Nanobody variants against a Streptomyces DUF4404 family protein

The target was a DUF4404 family protein from Streptomyces.

Target sequence: MGTYHFHGGVSGVQNSFGDHNQNLLVANLDELVERVRAEQPAQTSEAEQLRDELVLAATQNRPVDQSRTREWLTTIREGAGASSGVLTLVTSLTALLGL

Starting nanobody, numbered sequentially along the chain: QVQLQESGGGLVQAGGSLRLSCTTSGRTFGILNISWFRQAPGEEREFVGAILIESGRTYYADSVKGRFTISRDNAKNTFYLQMNSLKTEDTAVYYCAALQLTSGGSSVLIHYWGQGTQVTVSS

All structures described here, and all gains, losses and ties, were computed rather than measured.

The first candidate changed binder leucine 52 to arginine in CDR2, where the leucine had rested against Asp52, Val55 and Leu56 on a target helix. It came out behind the starting design in the prediction and was dropped. No reliable pose emerged, but a long, charged side chain was plausibly a poor match for this partly nonpolar patch.

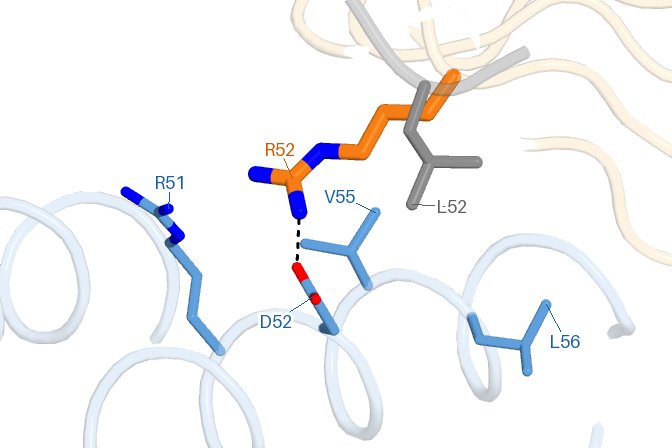
Binder leucine 52 to arginine, with the old side chain in gray, the new one in orange, and target Arg51, Asp52, Val55 and Leu56 in blue. Dashes in these pictures mark polar contacts in a single prediction; only those that persist from model to model count as bonds in the text.

Next came serine 107 to proline in the binder's CDR3. The serine had lain against target Asn23, with a backbone hydrogen bond to it. The mutation was predicted to boost binding, and this candidate became the running best. The pose shifted, Pro107 only grazed Asn23, and binder His111 and Tyr112 lost their packing against target Val13 and Val10, respectively. These contacts did not explain the gain, although proline may have helped by stiffening the loop.

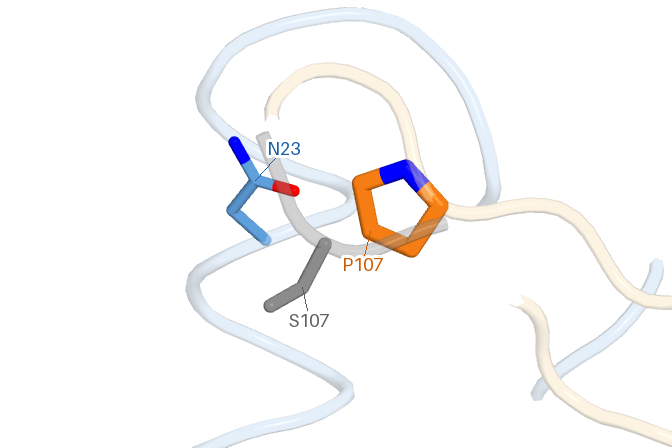
Binder serine 107 to proline, beside target Asn23.

On that background, binder serine 35 to isoleucine altered a CDR1 residue that had only brushed target Thr59. The candidate fell far behind in the prediction and was set aside. It could not be placed on the target with confidence. Perhaps a bulky, branched side chain did not fit where the small serine had.

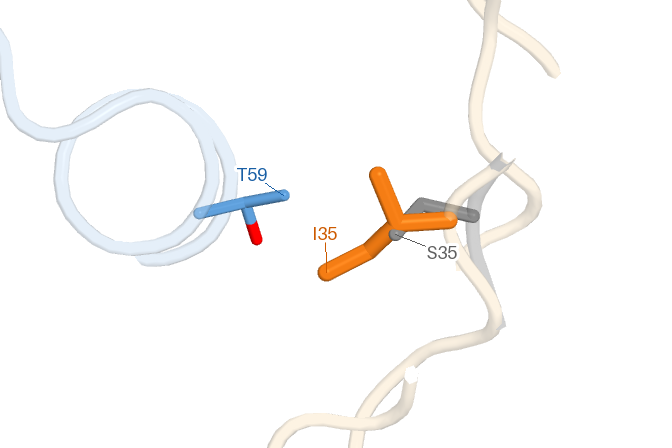
Binder serine 35 to isoleucine near target Thr59, with the variant laid onto the earlier design's pose.

In CDR2, serine 55 to arginine replaced a binder residue that had hydrogen-bonded to target Asp52. This candidate was predicted to bind more tightly and took over as the running best. Arg55 lay along target Glu48 and formed salt bridges with Glu48 and Asp52. Its long reach and positive charge probably suited this acidic pair well enough to offset the nearby like charge of target Arg37, as well as the loss of packing between binder Asn33 and target Val55 and between binder Glu54 and target Arg51.

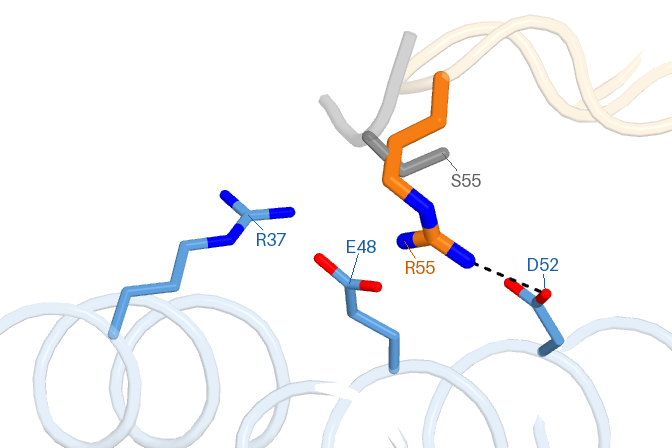
Binder serine 55 to arginine, with target Arg37, Glu48 and Asp52.

Binder leucine 52 to proline returned to the side chain seated on target Asp52, Val55 and Leu56. It was predicted to diminish binding greatly, and the leucine stayed. Pro52 made no lasting target contact. In the shifted pose, binder Phe37 moved from target Thr59 to Gln60 and Asn61, binder Leu32 left target Val55, and binder Glu54 lost its salt bridge to target Arg37. Proline probably removed useful packing and may also have distorted CDR2.

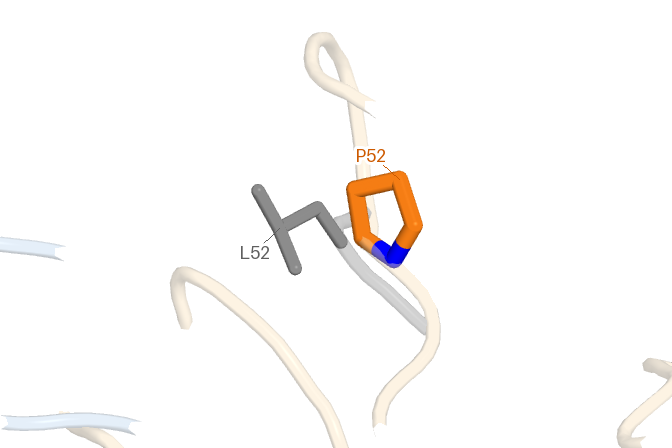
Binder leucine 52 to proline, with the old binder laid onto the new pose and no target residue close enough to be drawn.

The following candidate combined arginine 57 to asparagine in CDR2 with histidine 111 to serine in CDR3. In the running best, binder Arg57 made only glancing contact with target Asp52, while His111 leaned on target Phe17 and Thr59. The pair came out ahead in the prediction, and both mutations were carried forward. Asn57 hydrogen-bonded to Asp52, Ser111 just reached target Val13 and Asn15, and binder Pro107 lost a contact with target Ala27. A neutral hydrogen-bond donor may have suited an aspartate already paired with binder Arg55, but neither mutation was tested alone, so the credit could not be assigned.

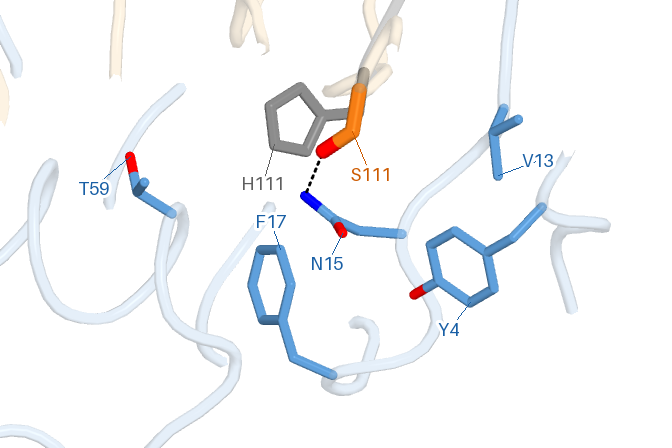
Binder histidine 111 to serine, with target Tyr4, Val13, Asn15, Phe17 and Thr59.

Binder valine 108 to serine changed a CDR3 residue that had no persistent contact with the target. Predicted binding was about the same, so the running best kept its valine. The pose moved and Ser108 skimmed target Asn23, apparently too lightly to matter.

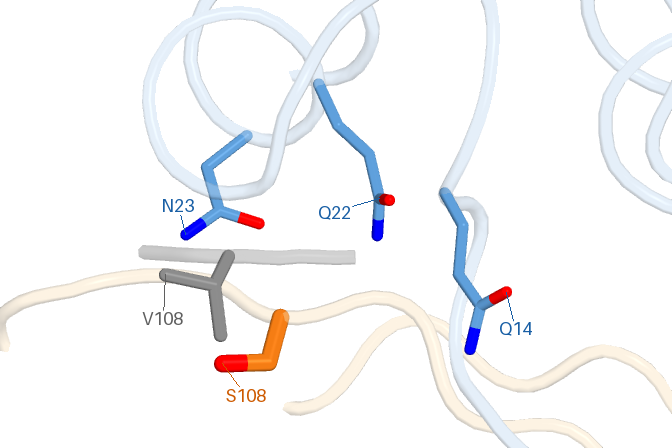
Binder valine 108 to serine, near target Gln14, Gln22 and Asn23.

Arginine 55 to leucine was then paired with tyrosine 112 to threonine. Binder Arg55 had bridged target Glu48 and Asp52, whereas Tyr112 in CDR3 had only grazed target Val10 and Val13. This candidate was predicted to bind far more weakly and was dropped. Leu55 still lay against Glu48 but could form no salt bridges, Thr112 held no stable contact, and binder Leu109 left target Gln22 as the pose changed. Losing the charge pairing was a likely cause, although the threonine may have contributed.

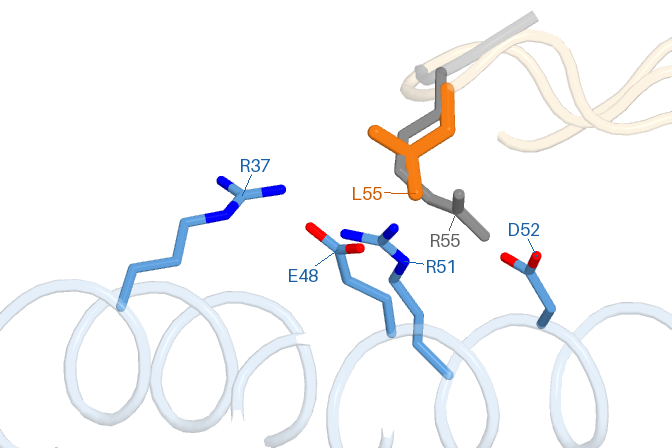
Binder arginine 55 to leucine, with target Arg37, Glu48, Arg51 and Asp52.

Another candidate changed binder valine 108 to threonine, placing a hydroxyl where the valine had no regular target partner. It came out roughly level in the prediction, leaving the running best unchanged. Like the serine before it, Thr108 only brushed target Asn23, which suggested that small side chains here contributed little, whether polar or not.

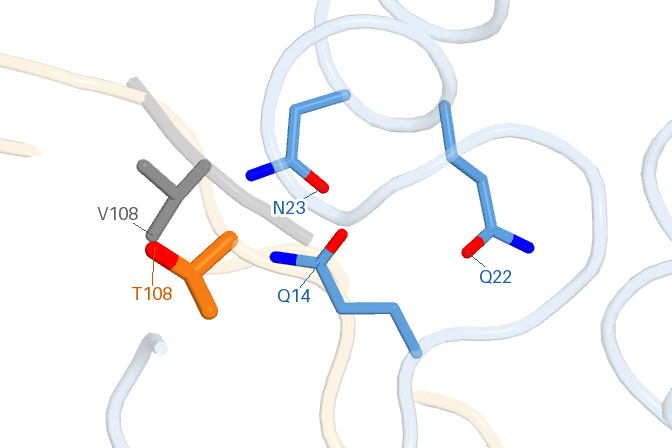
Binder valine 108 to threonine, near target Gln14, Gln22 and Asn23.

Elsewhere in CDR3, binder leucine 99 to tyrosine replaced a side chain that sat against target Ala58. The prediction put this candidate far behind, and the leucine was retained. Tyr99 rested on target Thr59 instead, and binder Leu109 lost its contact with target Gln22. The aromatic ring may have been too large for the space beside Ala58, disturbing the rest of the loop.

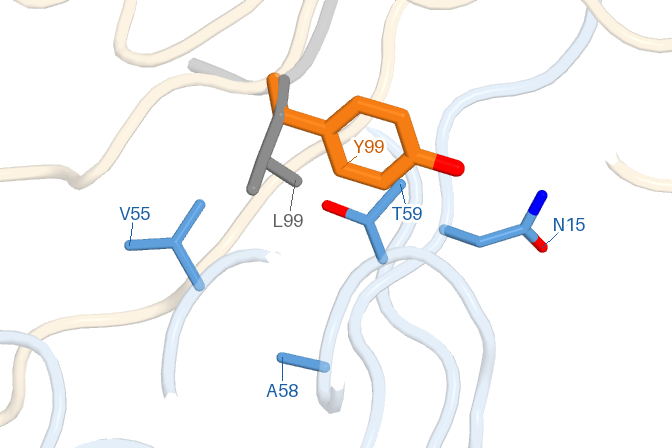
Binder leucine 99 to tyrosine, with target Asn15, Val55, Ala58 and Thr59.

In CDR1, binder asparagine 33 to serine shortened a residue that touched target Val55 and hydrogen-bonded to target Thr59. Predicted binding hardly changed, and the mutation was not carried forward. Ser33 kept the hydrogen bond but not the Val55 contact. Among other adjustments, binder Phe37 left Thr59, and binder Arg55 gained packing against target Asp52 while binder Tyr59 lost it. Either small polar side chain seemed adequate, perhaps because both could bond to Thr59.

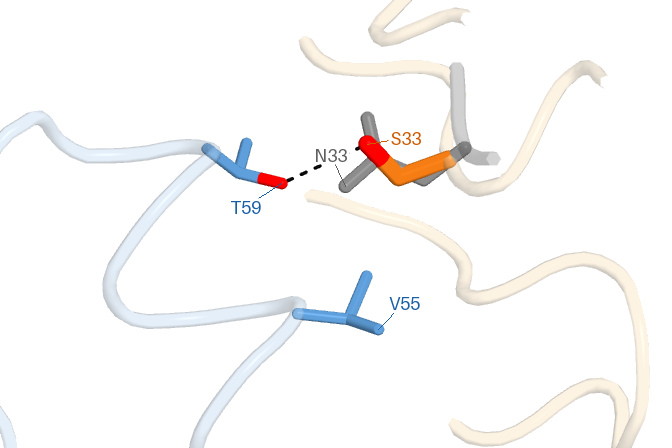
Binder asparagine 33 to serine, beside target Val55 and Thr59.

Binder leucine 52 to glycine came together with leucine 109 to aspartate. The former leucine had packed against target Asp52 and Leu56, and the latter, in CDR3, against target Gln22. The combination was predicted to diminish binding sharply and was set aside. There was no trustworthy pose to interpret. Removing a side chain at 52 and introducing a charge at 109 could each have cost nonpolar packing, but their effects could not be separated.

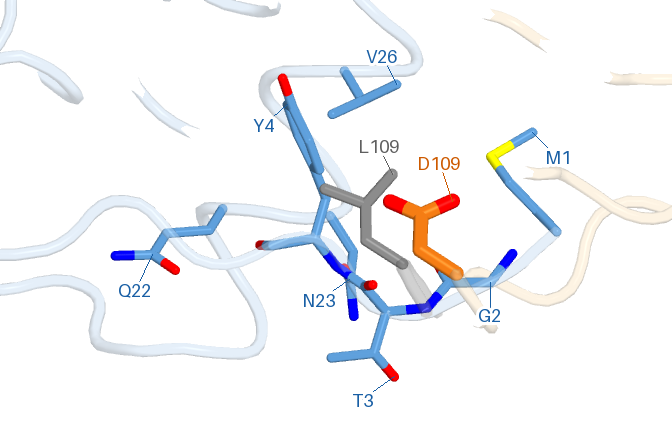
Binder leucine 109 to aspartate, with target Met1, Gly2, Thr3, Tyr4, Gln22, Asn23 and Val26.

The next candidate carried leucine 32 to isoleucine in CDR1 and tyrosine 59 to phenylalanine in CDR2. Binder Leu32 had leaned on target Val55, while binder Tyr59 lay against target Asp52 and Leu56 and hydrogen-bonded to the aspartate. It came out far behind in the prediction, so neither mutation was kept. Both new side chains retained their packing partners, but phenylalanine lacked the hydroxyl for the hydrogen bond, the pose shifted, and binder Leu99 left target Ala58. The missing bond was a plausible cause, though isoleucine's different branching could also have mattered.

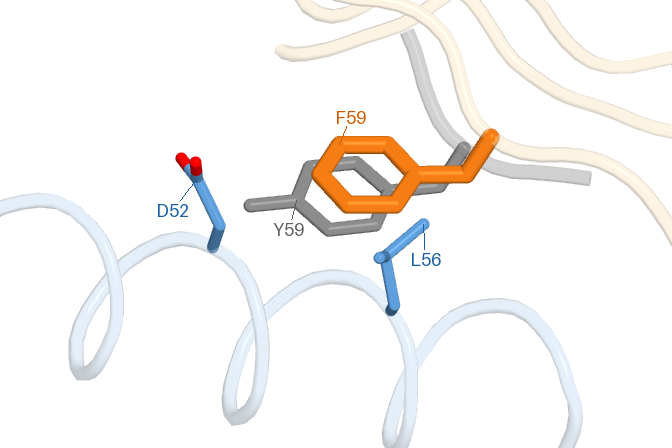
Binder tyrosine 59 to phenylalanine, beside target Asp52 and Leu56.

Within the binder's CDR2, arginine 55 to serine was combined with asparagine 57 to histidine. The arginine had formed salt bridges with target Glu48 and Asp52, and the asparagine a hydrogen bond to Asp52. The candidate was predicted to bind more weakly, and the running best stood. Ser55 and His57 both hydrogen-bonded to Asp52. Binder Leu99 gained packing against target Phe17, and new backbone hydrogen bonds joined binder Leu109 to Phe17 and binder Trp113 to target Gly12. These apparently did not make up for the lost salt bridges, although the histidine's own effect was unknown.

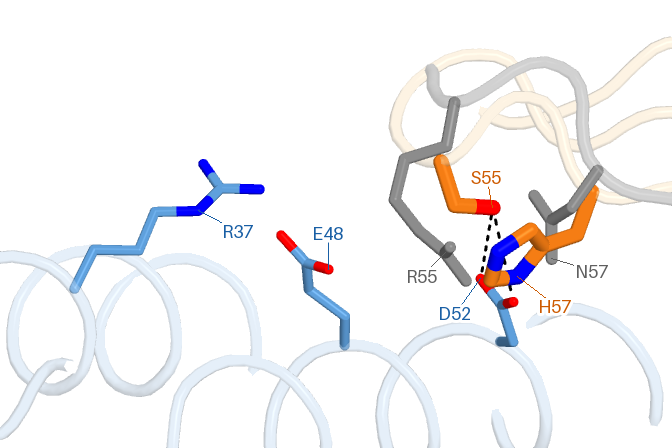
Binder arginine 55 to serine and asparagine 57 to histidine, with target Arg37, Glu48 and Asp52.

Binder arginine 55 to lysine and leucine 99 to glutamate together altered the partner of target Glu48 and Asp52 and the side chain resting on target Ala58. Predicted binding was greatly diminished, and both were discarded. In a changed pose, Lys55 lay against target Glu31, and Glu99 scarcely reached target His20 and Leu24. Binder Tyr59 lost its hold on Asp52, and binder Leu109 left target Gln22. A carboxylate at a nonpolar contact may have displaced the binder, so this did not show whether lysine alone could stand in for arginine.

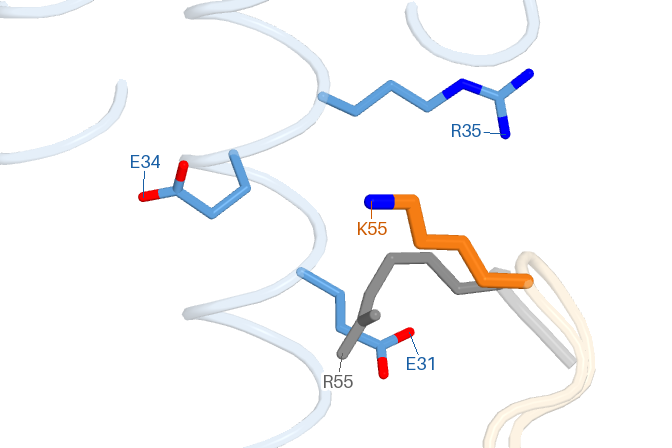
Binder arginine 55 to lysine, with target Glu31, Glu34 and Arg35 and the old binder laid onto the new pose.

Binder leucine 32 to phenylalanine was tried with valine 108 to glutamine. The leucine had contacted target Val55, and the valine had no consistent partner. This candidate was predicted to bind much more weakly and was not kept. The pose shifted, putting Phe32 against target Leu54, Ala57 and Ala58, and Gln108 against target Leu25 and Asn28. Meanwhile, binder Leu99 and Leu109 came away from target Ala58 and Gln22, respectively. Either larger side chain may have made its new contacts at the expense of the existing fit.

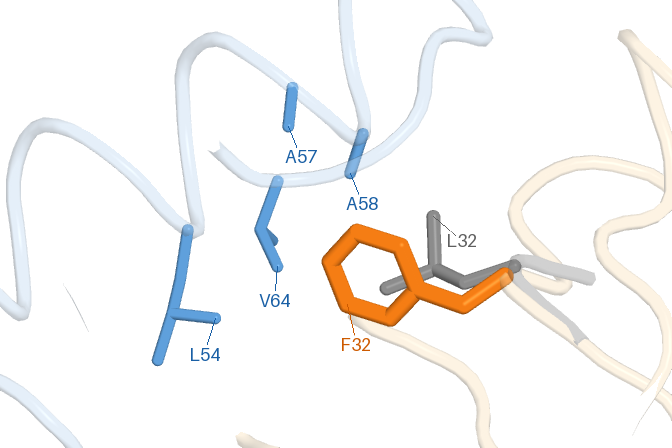
Binder leucine 32 to phenylalanine, with target Leu54, Ala57, Ala58 and Val64 and the old binder laid onto the new pose.

The best design overall carried serine 55 to arginine, arginine 57 to asparagine, serine 107 to proline and histidine 111 to serine. It came out far ahead of the start in the prediction, with a confidently modelled interface.

Final sequence: QVQLQESGGGLVQAGGSLRLSCTTSGRTFGILNISWFRQAPGEEREFVGAILIERGNTYYADSVKGRFTISRDNAKNTFYLQMNSLKTEDTAVYYCAALQLTSGGSPVLISYWGQGTQVTVSS

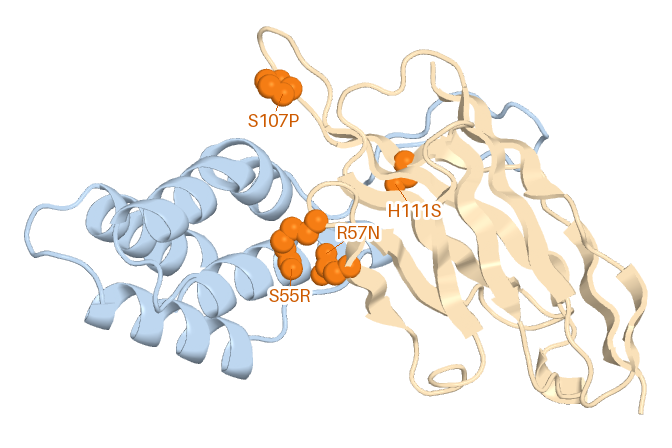
The whole final complex, with the target in pale blue, the binder in pale orange, and the side chains that differ from the start as orange spheres.

Against this target, the predictions favored a binder that met the acidic residues of the target helix with positive charge and hydrogen-bond donors. Binder Arg55 bridged target Glu48 and Asp52, binder Asn57 and Tyr59 bonded to the same aspartate, and binder Glu54 paired with target Arg37. Farther along the helix, they favored leucines at binder positions 32, 52 and 99, against target Val55, Leu56 and Ala58, respectively, and a small polar residue at binder position 33 to bond with target Thr59. The binder's framework Phe37 and Phe47 covered target Thr59 and Gln60, while its CDR3 Leu101 and Leu109 reached target Val26 and Gln22. Proline was preferred to serine at binder position 107, and valine, serine and threonine served about equally at 108.

The predictions disfavored arginine or proline at binder position 52, isoleucine at 35 and tyrosine at 99. On the less certain evidence of paired mutations, they also argued against giving up Arg55 or the Tyr59 hydroxyl, stripping the side chain from position 52, putting acidic residues at 99 or 109, reshaping Leu32 or lengthening Val108.